# A minibinder for the MTTase N-terminal domain

The target is the MTTase N-terminal domain of tRNA-2-methylthio-N(6)-dimethylallyladenosine synthase from Lachnoclostridium phytofermentans.

Target sequence: LTFNVQTFGCQMNAKDSEKLAGILETIGYVESDSEEADFVVYNTCTVRENANTRVYGRIGFLGNLKKKNPHMRIALCGCMMQESHVVEKIKKSYRFVDIVFGTHNIFKLAELIYARHT

Starting binder: MSERWMTPAEFERELRRLIAENPDDDKYPSLLVYFELMAEKLGPGGRFRFVWDEEYGEPSFLIRPQ

Computed backbone of the complex, before any changes:
């Protein structure tokens, strides 16, 4: 199984993306440079409004990819996922997104993925 | 695709037309999600313009509060 982590925003997000990649490798996933992976994570954290338009465009692209690869899993995380009204709108609007979590919950994601892998 | 600055109502109309014309493409509904969040935040003075994202080769938009 392959994974891809896309990082949007600041240098602090890059550190979290390294942790996510390490967790997925520990579970047995192999890193891929392609978003056509079995598990794709978008790690988002930007306060700039025009940078976010790009993020939301890419989320739509992932929706199109999942239509072609229905087994793929999509996770969204980052500081934008800490506002409850944003998370609820995302869950309602993006039915193809499997997991939404805040960066403070990064180890909870690993526990869920690890339990299912075994 | 229009490259002029639009009011929230004009932009929504054009974006919903693109959604209707491309029913199997999730990119346009995804842009609508963020547009709705920003239109609510900015109110009727917000301005929006379609652009092409050169890095990913896909449609996107810009926001100008006014």
């Amino acid at each position: 199984l392959t994974f891809n982590v896309q990082t949007f925003g600041c240098q602090m997000n890059a550190k979290d993306s390294e942790k996510l990649a390490g967790i997925l490798e520990t579970i047995g996933y192999v890193e891929s440079d392609s978003e056509e992976a079995d598990f794709v994570v978008y790690n988002t954290c930007t306060v700039r409004e025009n940078a976010n338009t790009r993020v939301y465009g890419r989320i739509g692209f992932l929706g199109n990819l999942k239509k072609k690869n229905p087994h793929m899993r999509i996770a969204l995380c980052g500081c934008m996922m800490q506002e409850s009204h944003v998370v609820e709108k995302i869950k309602k609007s993006y039915r193809f997104v499997d997991i939404v979590f805040g960066t403070h919950n990064i180890f909870k994601l690993a526990e869920l993925i690890y339990a299912r892998h075994t | 695709m229009s490259e002029r600055w639009m009011t929230p109502a004009e932009f929504e109309r054009e974006l919903r037309r693109l959604i209707a014309e491309n029913p199997d493409d999730d990119k346009y509904p995804s842009l609508l999600v963020y547009f709705e969040l920003m239109a609510e935040k900015l109110g009727p003075g917000g301005r929006f313009r379609f652009v092409w994202d050169e890095e990913y080769g896909e449609p996107s938009f810009l926001i100008r509060p006014q």

Every structure and effect described here is a prediction, and none is a measurement.

## S60I and I63M

In the starting binder, the first template, Ser60 only grazes target Thr53 and Arg54. Ile63, on the same strand, rests against target Glu49 and Thr53 and makes a backbone hydrogen bond to Asn50. Predicted affinity decreases sharply, and no reliable binding mode emerges. Either substitution could be responsible, and neither is kept.

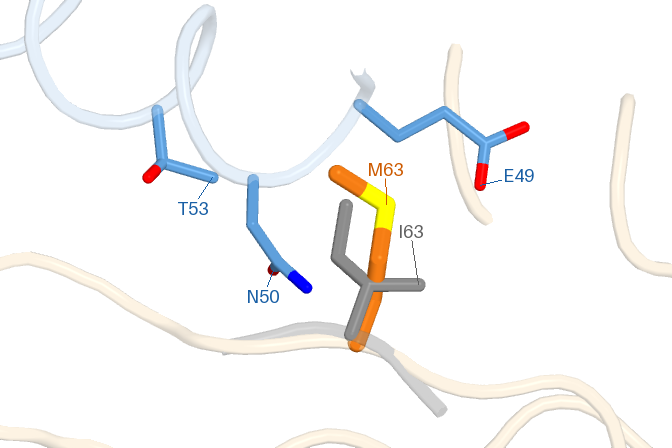
I63M laid onto the template's pose near target Glu49, Asn50 and Thr53, with the old side chain gray, the new one orange and target residues blue. These views use one predicted model apiece and draw its polar contacts as dashes; a bond that most other predictions lack is treated as absent in the text.

## D26H and S30E

On the binder's second helix, Asp26 touches target Gly60, Gly63 and Asn64 and pairs with Lys67. Binder Ser30 hydrogen-bonds to target Tyr94 and the backbone of Tyr56 and Gly60. The result is a large predicted loss, with the binder's placement uncertain. Glutamate may be too long for serine's niche, although it is not tested alone.

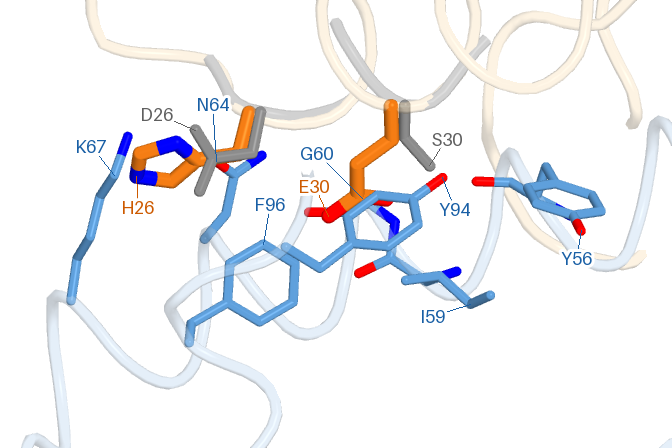
S30E and D26H laid onto the template's pose, with target Tyr56, Gly60, Lys67 and Tyr94.

## K27I, V33N and I63M

Binder Lys27 lies against target Gly60, Val33 against target Tyr56, Lys89, Ser93 and Tyr94, and Ile63 against target Glu49 and Thr53. This mutant is expected to be a much weaker binder and cannot be placed with confidence. Suspicion falls on I63M, shared with the first mutant, but this is not proof.

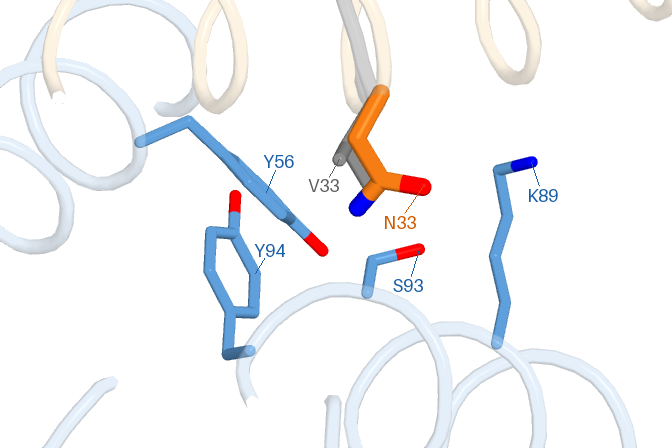
V33N laid onto the template's pose among target Tyr56, Lys89, Ser93 and Tyr94.

## D26H, G46A and S60I

Binder Asp26 forms a salt bridge with target Lys67, Gly46 sits in a loop without lasting target contact, and Ser60 brushes target Thr53 and Arg54. The modelled interface improves, and this mutant becomes the template.

His26 gives up the salt bridge but packs against target Gly60, Gly63, Asn64, Lys67 and Phe96, while binder Ile60 settles onto target Thr53 and Arg54. Broader packing plausibly explains the gain, though the contributions cannot be separated.

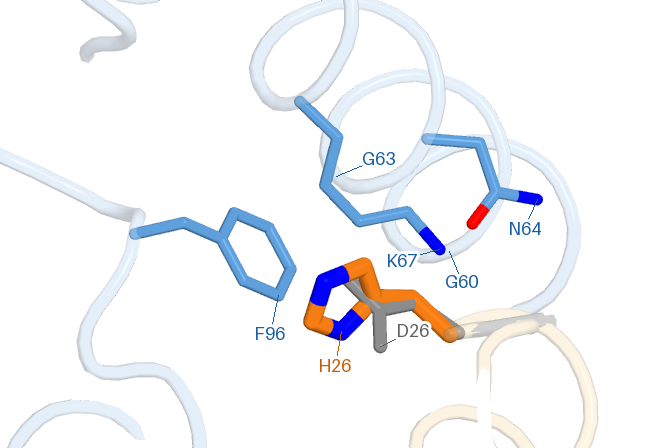
D26H beside target Gly60, Gly63, Asn64, Lys67 and Phe96.

## Y56R

The binder's loop residue Tyr56 lies against target Arg54 and Arg58. The predicted effect is strongly negative. The new arginine still touches Arg58 but brings positive charge close to both, and binder Glu55 and Glu58 lose their salt bridges to them. Repulsion and lost packing on target Arg54 are likely causes.

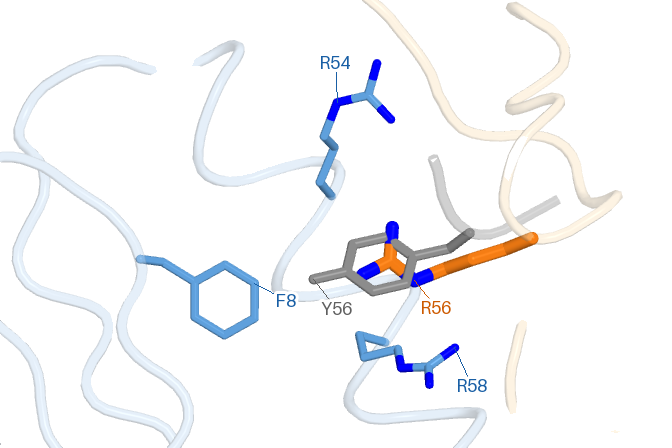
Y56R with target Phe8, Arg54 and Arg58.

## K27I and E55K

In the template, Lys27 makes only glancing contact with target Gly60 and Asn64, and Glu55 forms a salt bridge with target Arg54. Predicted affinity increases, and both substitutions are carried forward.

Ile27 fits against target Gly60, where the lack of a side chain leaves helix surface for a nonpolar group to cover. Binder Lys55 still touches target Arg54 despite their like charges. Binder Ser30 loses its hydrogen bond to target Gly60, and Ile60 its packing on target Arg54. The new packing may outweigh these costs, but neither substitution is isolated.

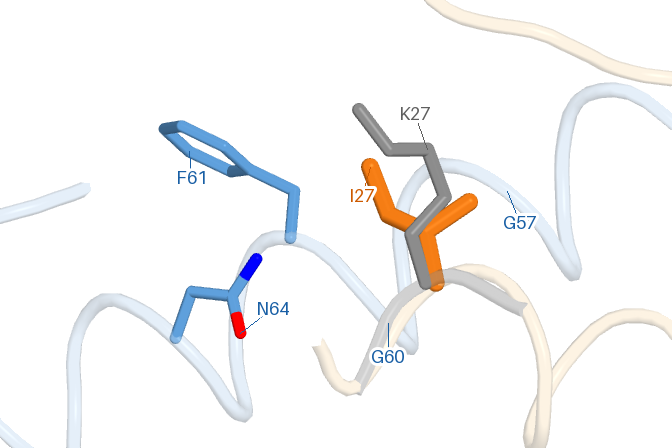
K27I facing target Gly57, Gly60, Phe61 and Asn64.

## D24S

Asp24, in a binder loop, makes a backbone hydrogen bond to target Lys67. Predicted affinity is essentially unchanged, so the template stays. Serine keeps the bond, which presumably depends little on the side chain.

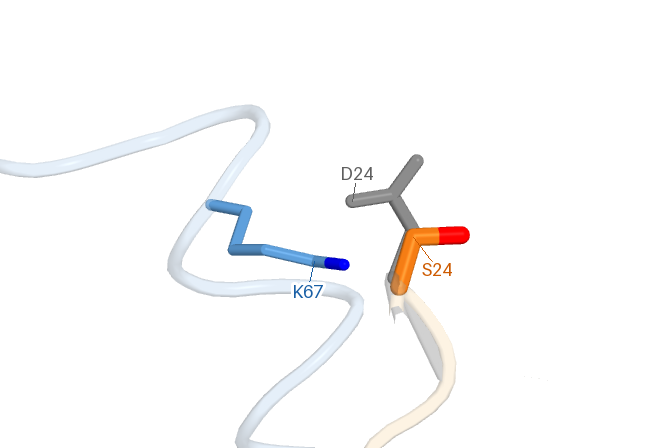
D24S next to target Lys67.

## I63K

Binder Ile63 contacts target Glu49, Asn50 and Thr53. The modelled interface deteriorates greatly. Lysine keeps the backbone bond to Asn50 and gains a salt bridge with Glu49, but leaves Thr53. Binder Tyr34 gains a hydrogen bond to target Asn52, while binder Lys55 parts from target Arg54. These exchanges hardly explain so large a loss; the site may prefer a branched, nonpolar side chain.

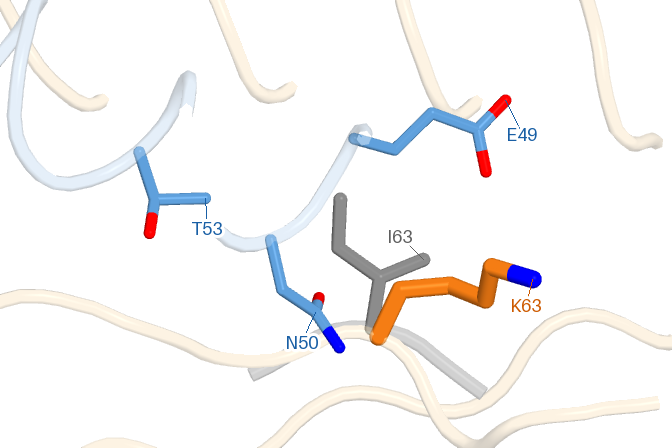
I63K with target Glu49, Asn50 and Thr53.

## I27S, F61H and L62N

Binder Ile27, Phe61 and Leu62 rest on target Gly60, Thr53 and Asn50, respectively. A large predicted loss follows, with no dependable model of the complex. Making all three polar probably removes too much hydrophobic packing.

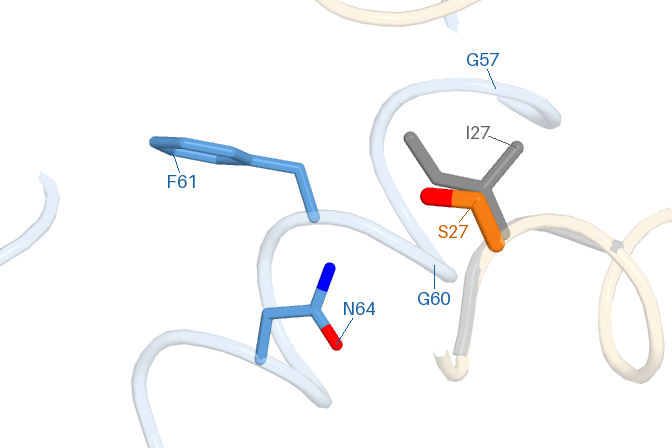
I27S opposite target Gly57, Gly60, Phe61 and Asn64.

## L62Y

Leu62, on the binder's second strand, leans on target Asn50. The mutant is expected to be a weaker binder. Tyrosine preserves that contact, but neighbouring Ile63 loses target Thr53. The bulkier ring may disturb the strand's fit, though the contacts leave the cause unclear.

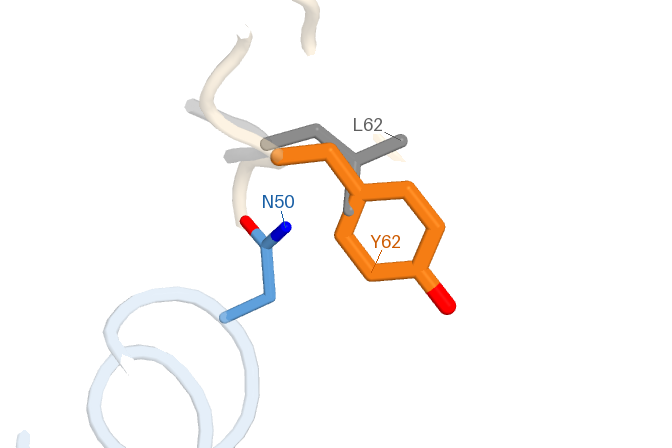
L62Y beside target Asn50.

## D25Y, I27Y and I60D

Binder Asp25 hydrogen-bonds to target Asn64, while Ile27 and Ile60 cover target Gly60 and Thr53. Predicted affinity decreases steeply, and the binding mode is unresolved. The two rings may crowd the target helix, or aspartate may be costly to bury against Thr53.

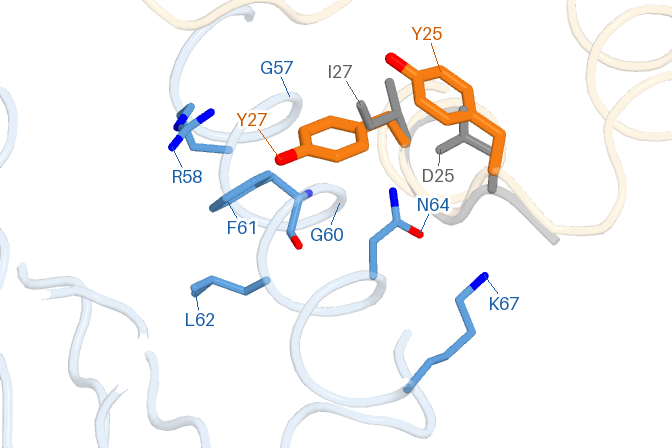
I27Y and D25Y laid onto the template's pose, with target Gly60, Phe61, Asn64 and Lys67.

## D53Q and Y56W

Binder Asp53 pairs with target Arg54, and binder Tyr56 touches target Arg54 and Arg58. The predicted loss is large. Gln53 offers a hydrogen bond in place of the salt bridge, Trp56 reaches only Arg58, and binder Lys55 slips off Arg54. A looser hold on this arginine probably outweighs new hydrogen bonds from binder Ser30 and Tyr34 to target Gly60 and Asn52.

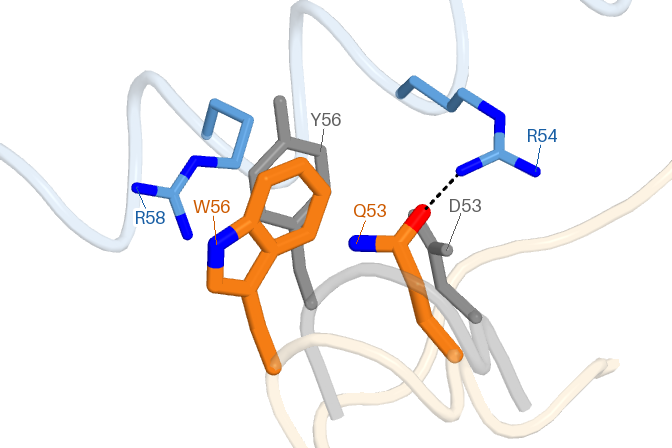
Y56W and D53Q with target Arg54 and Arg58.

## V33T and Y34L

Binder Val33 meets target Tyr56, Lys89 and Tyr94. Its neighbour Tyr34 spans target Glu49, Asn52, Thr53 and Tyr56 and hydrogen-bonds to the Glu49 backbone. The modelled interface deteriorates severely, leaving no trustworthy arrangement. Leucine lacks tyrosine's ring and hydroxyl, a plausible cause, although V33T may contribute.

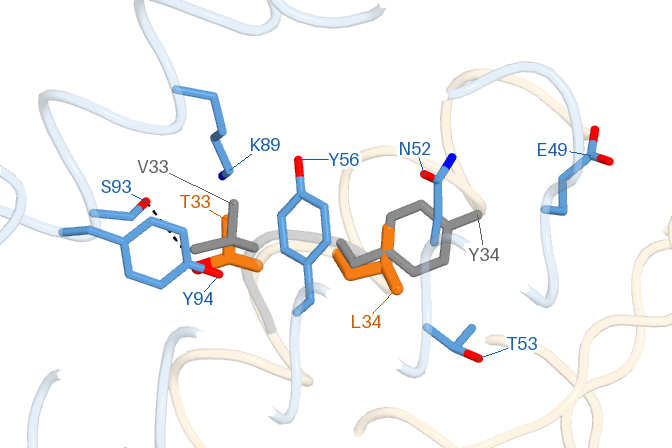
Y34L and V33T among target Glu49, Asn52, Thr53, Tyr56, Lys89 and Tyr94.

## H26D, E58L and I63E

Binder His26 fills the target patch around Asn64, Lys67 and Phe96, Glu58 pairs with target Arg58, and Ile63 contacts target Glu49, Asn50 and Thr53. A far weaker binder is expected.

Asp26 regains the Lys67 salt bridge but packs less widely, and Leu58 trades its salt bridge for packing on target Gly57 and Arg58. Glu63 puts negative charge near target Glu49, against which binder Tyr34 and Met38 no longer pack. Repulsion and lost contacts probably combine, despite added packing of binder Asp53 and Ile60 on target Arg54.

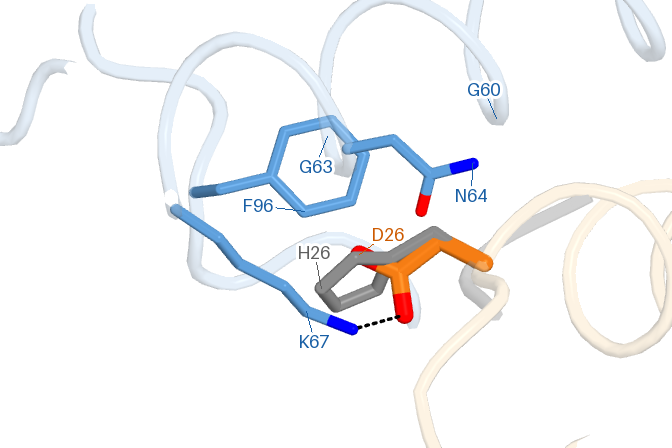
H26D with target Gly60, Gly63, Asn64, Lys67 and Phe96.

## L42H

Leu42, on the binder's second helix, scarcely reaches target Glu49. The predicted effect is about neutral, and leucine stays. Histidine packs against Glu49 and hydrogen-bonds to it, while binder Ile63 loses target Thr53. The new bond may do little more than replace one to water.

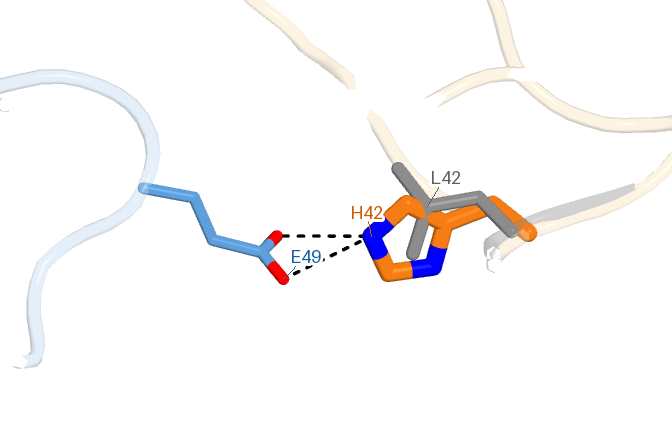
L42H near target Glu49.

## V33N

Binder Val33 sits against target Tyr56, Lys89 and Tyr94. The substitution brings a predicted gain and enters the template.

Asn33 leaves Tyr56 but keeps the other two contacts and adds a hydrogen bond to Tyr94, the likely benefit of its amide. Binder Ile27 now reaches target Phe61, and Ile63 loses target Thr53. S60I, K27I and V33N have now each appeared in an improved mutant, which strengthens the suspicion of I63M, although the backgrounds differ.

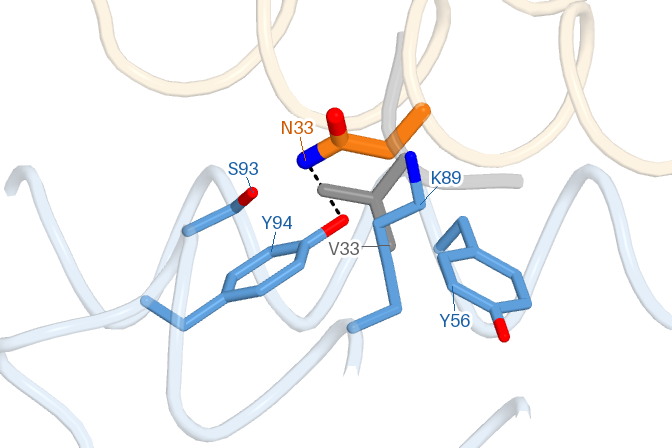
V33N with target Tyr56, Lys89, Ser93 and Tyr94.

## H26G and I63Y

Binder His26 covers target Gly60, Gly63, Asn64, Lys67 and Phe96, while Ile63 contacts target Glu49 and Asn50. Predicted affinity decreases, and the template is retained.

Gly26 keeps only the backbone bond to Asn64. Tyr63 gains hydrogen bonds to Glu49 but loses the one to Asn50, and binder Ile27 and Met38 lose their packing on target Gly60 and Glu49. The new polar contacts apparently do not repay these losses.

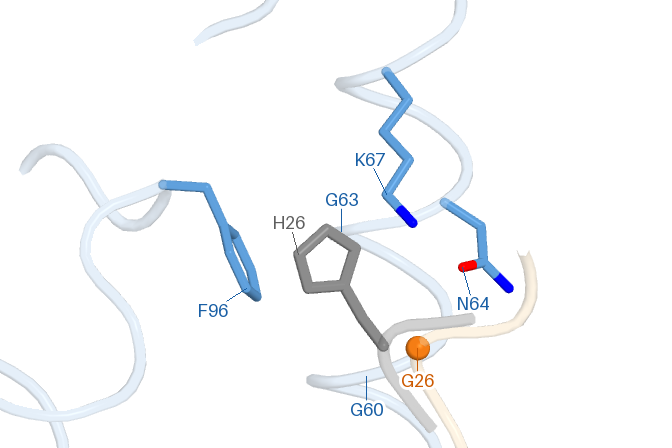
H26G beside target Gly60, Gly63, Asn64, Lys67 and Phe96.

## The design with D26H, K27I, V33N, G46A, E55K and S60I

The best design carries these six substitutions and is expected to be a much stronger binder than the starting one.

Final sequence: MSERWMTPAEFERELRRLIAENPDDHIYPSLLNYFELMAEKLGPGARFRFVWDEKYGEPIFLIRPQ

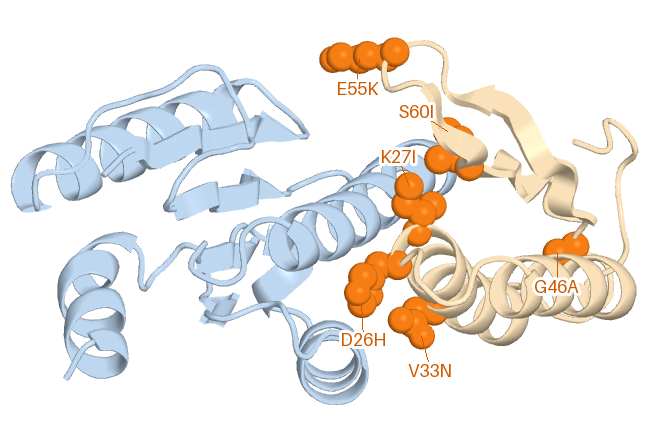
The whole final complex, with the target pale blue, the binder pale orange and side chains that differ from the start as orange spheres.

On the binder's second helix, the predictions favor histidine at 26 and isoleucine at 27 to cover the target helix around Gly60 and Gly63. They favor small hydrogen-bonding side chains, Ser30 and Asn33, facing target Tyr94, and the ring and hydroxyl of binder Tyr34 near target Glu49. Along the binder strand, they favor nonpolar Ile60, Phe61, Leu62 and Ile63 against target Glu49, Asn50 and Thr53. Target Arg54 and Arg58 appear best served by the acidic Asp53 and Glu58 and the aromatic Tyr56 of the binder, while binder positions 24, 42 and 55 tolerate the changes tried.

The predictions argue against arginine at binder position 56, tyrosine at 62, and polar or charged replacements along 60 to 63, even where a new salt bridge forms. Many of these preferences rest on combined substitutions and are less certain than those tested singly.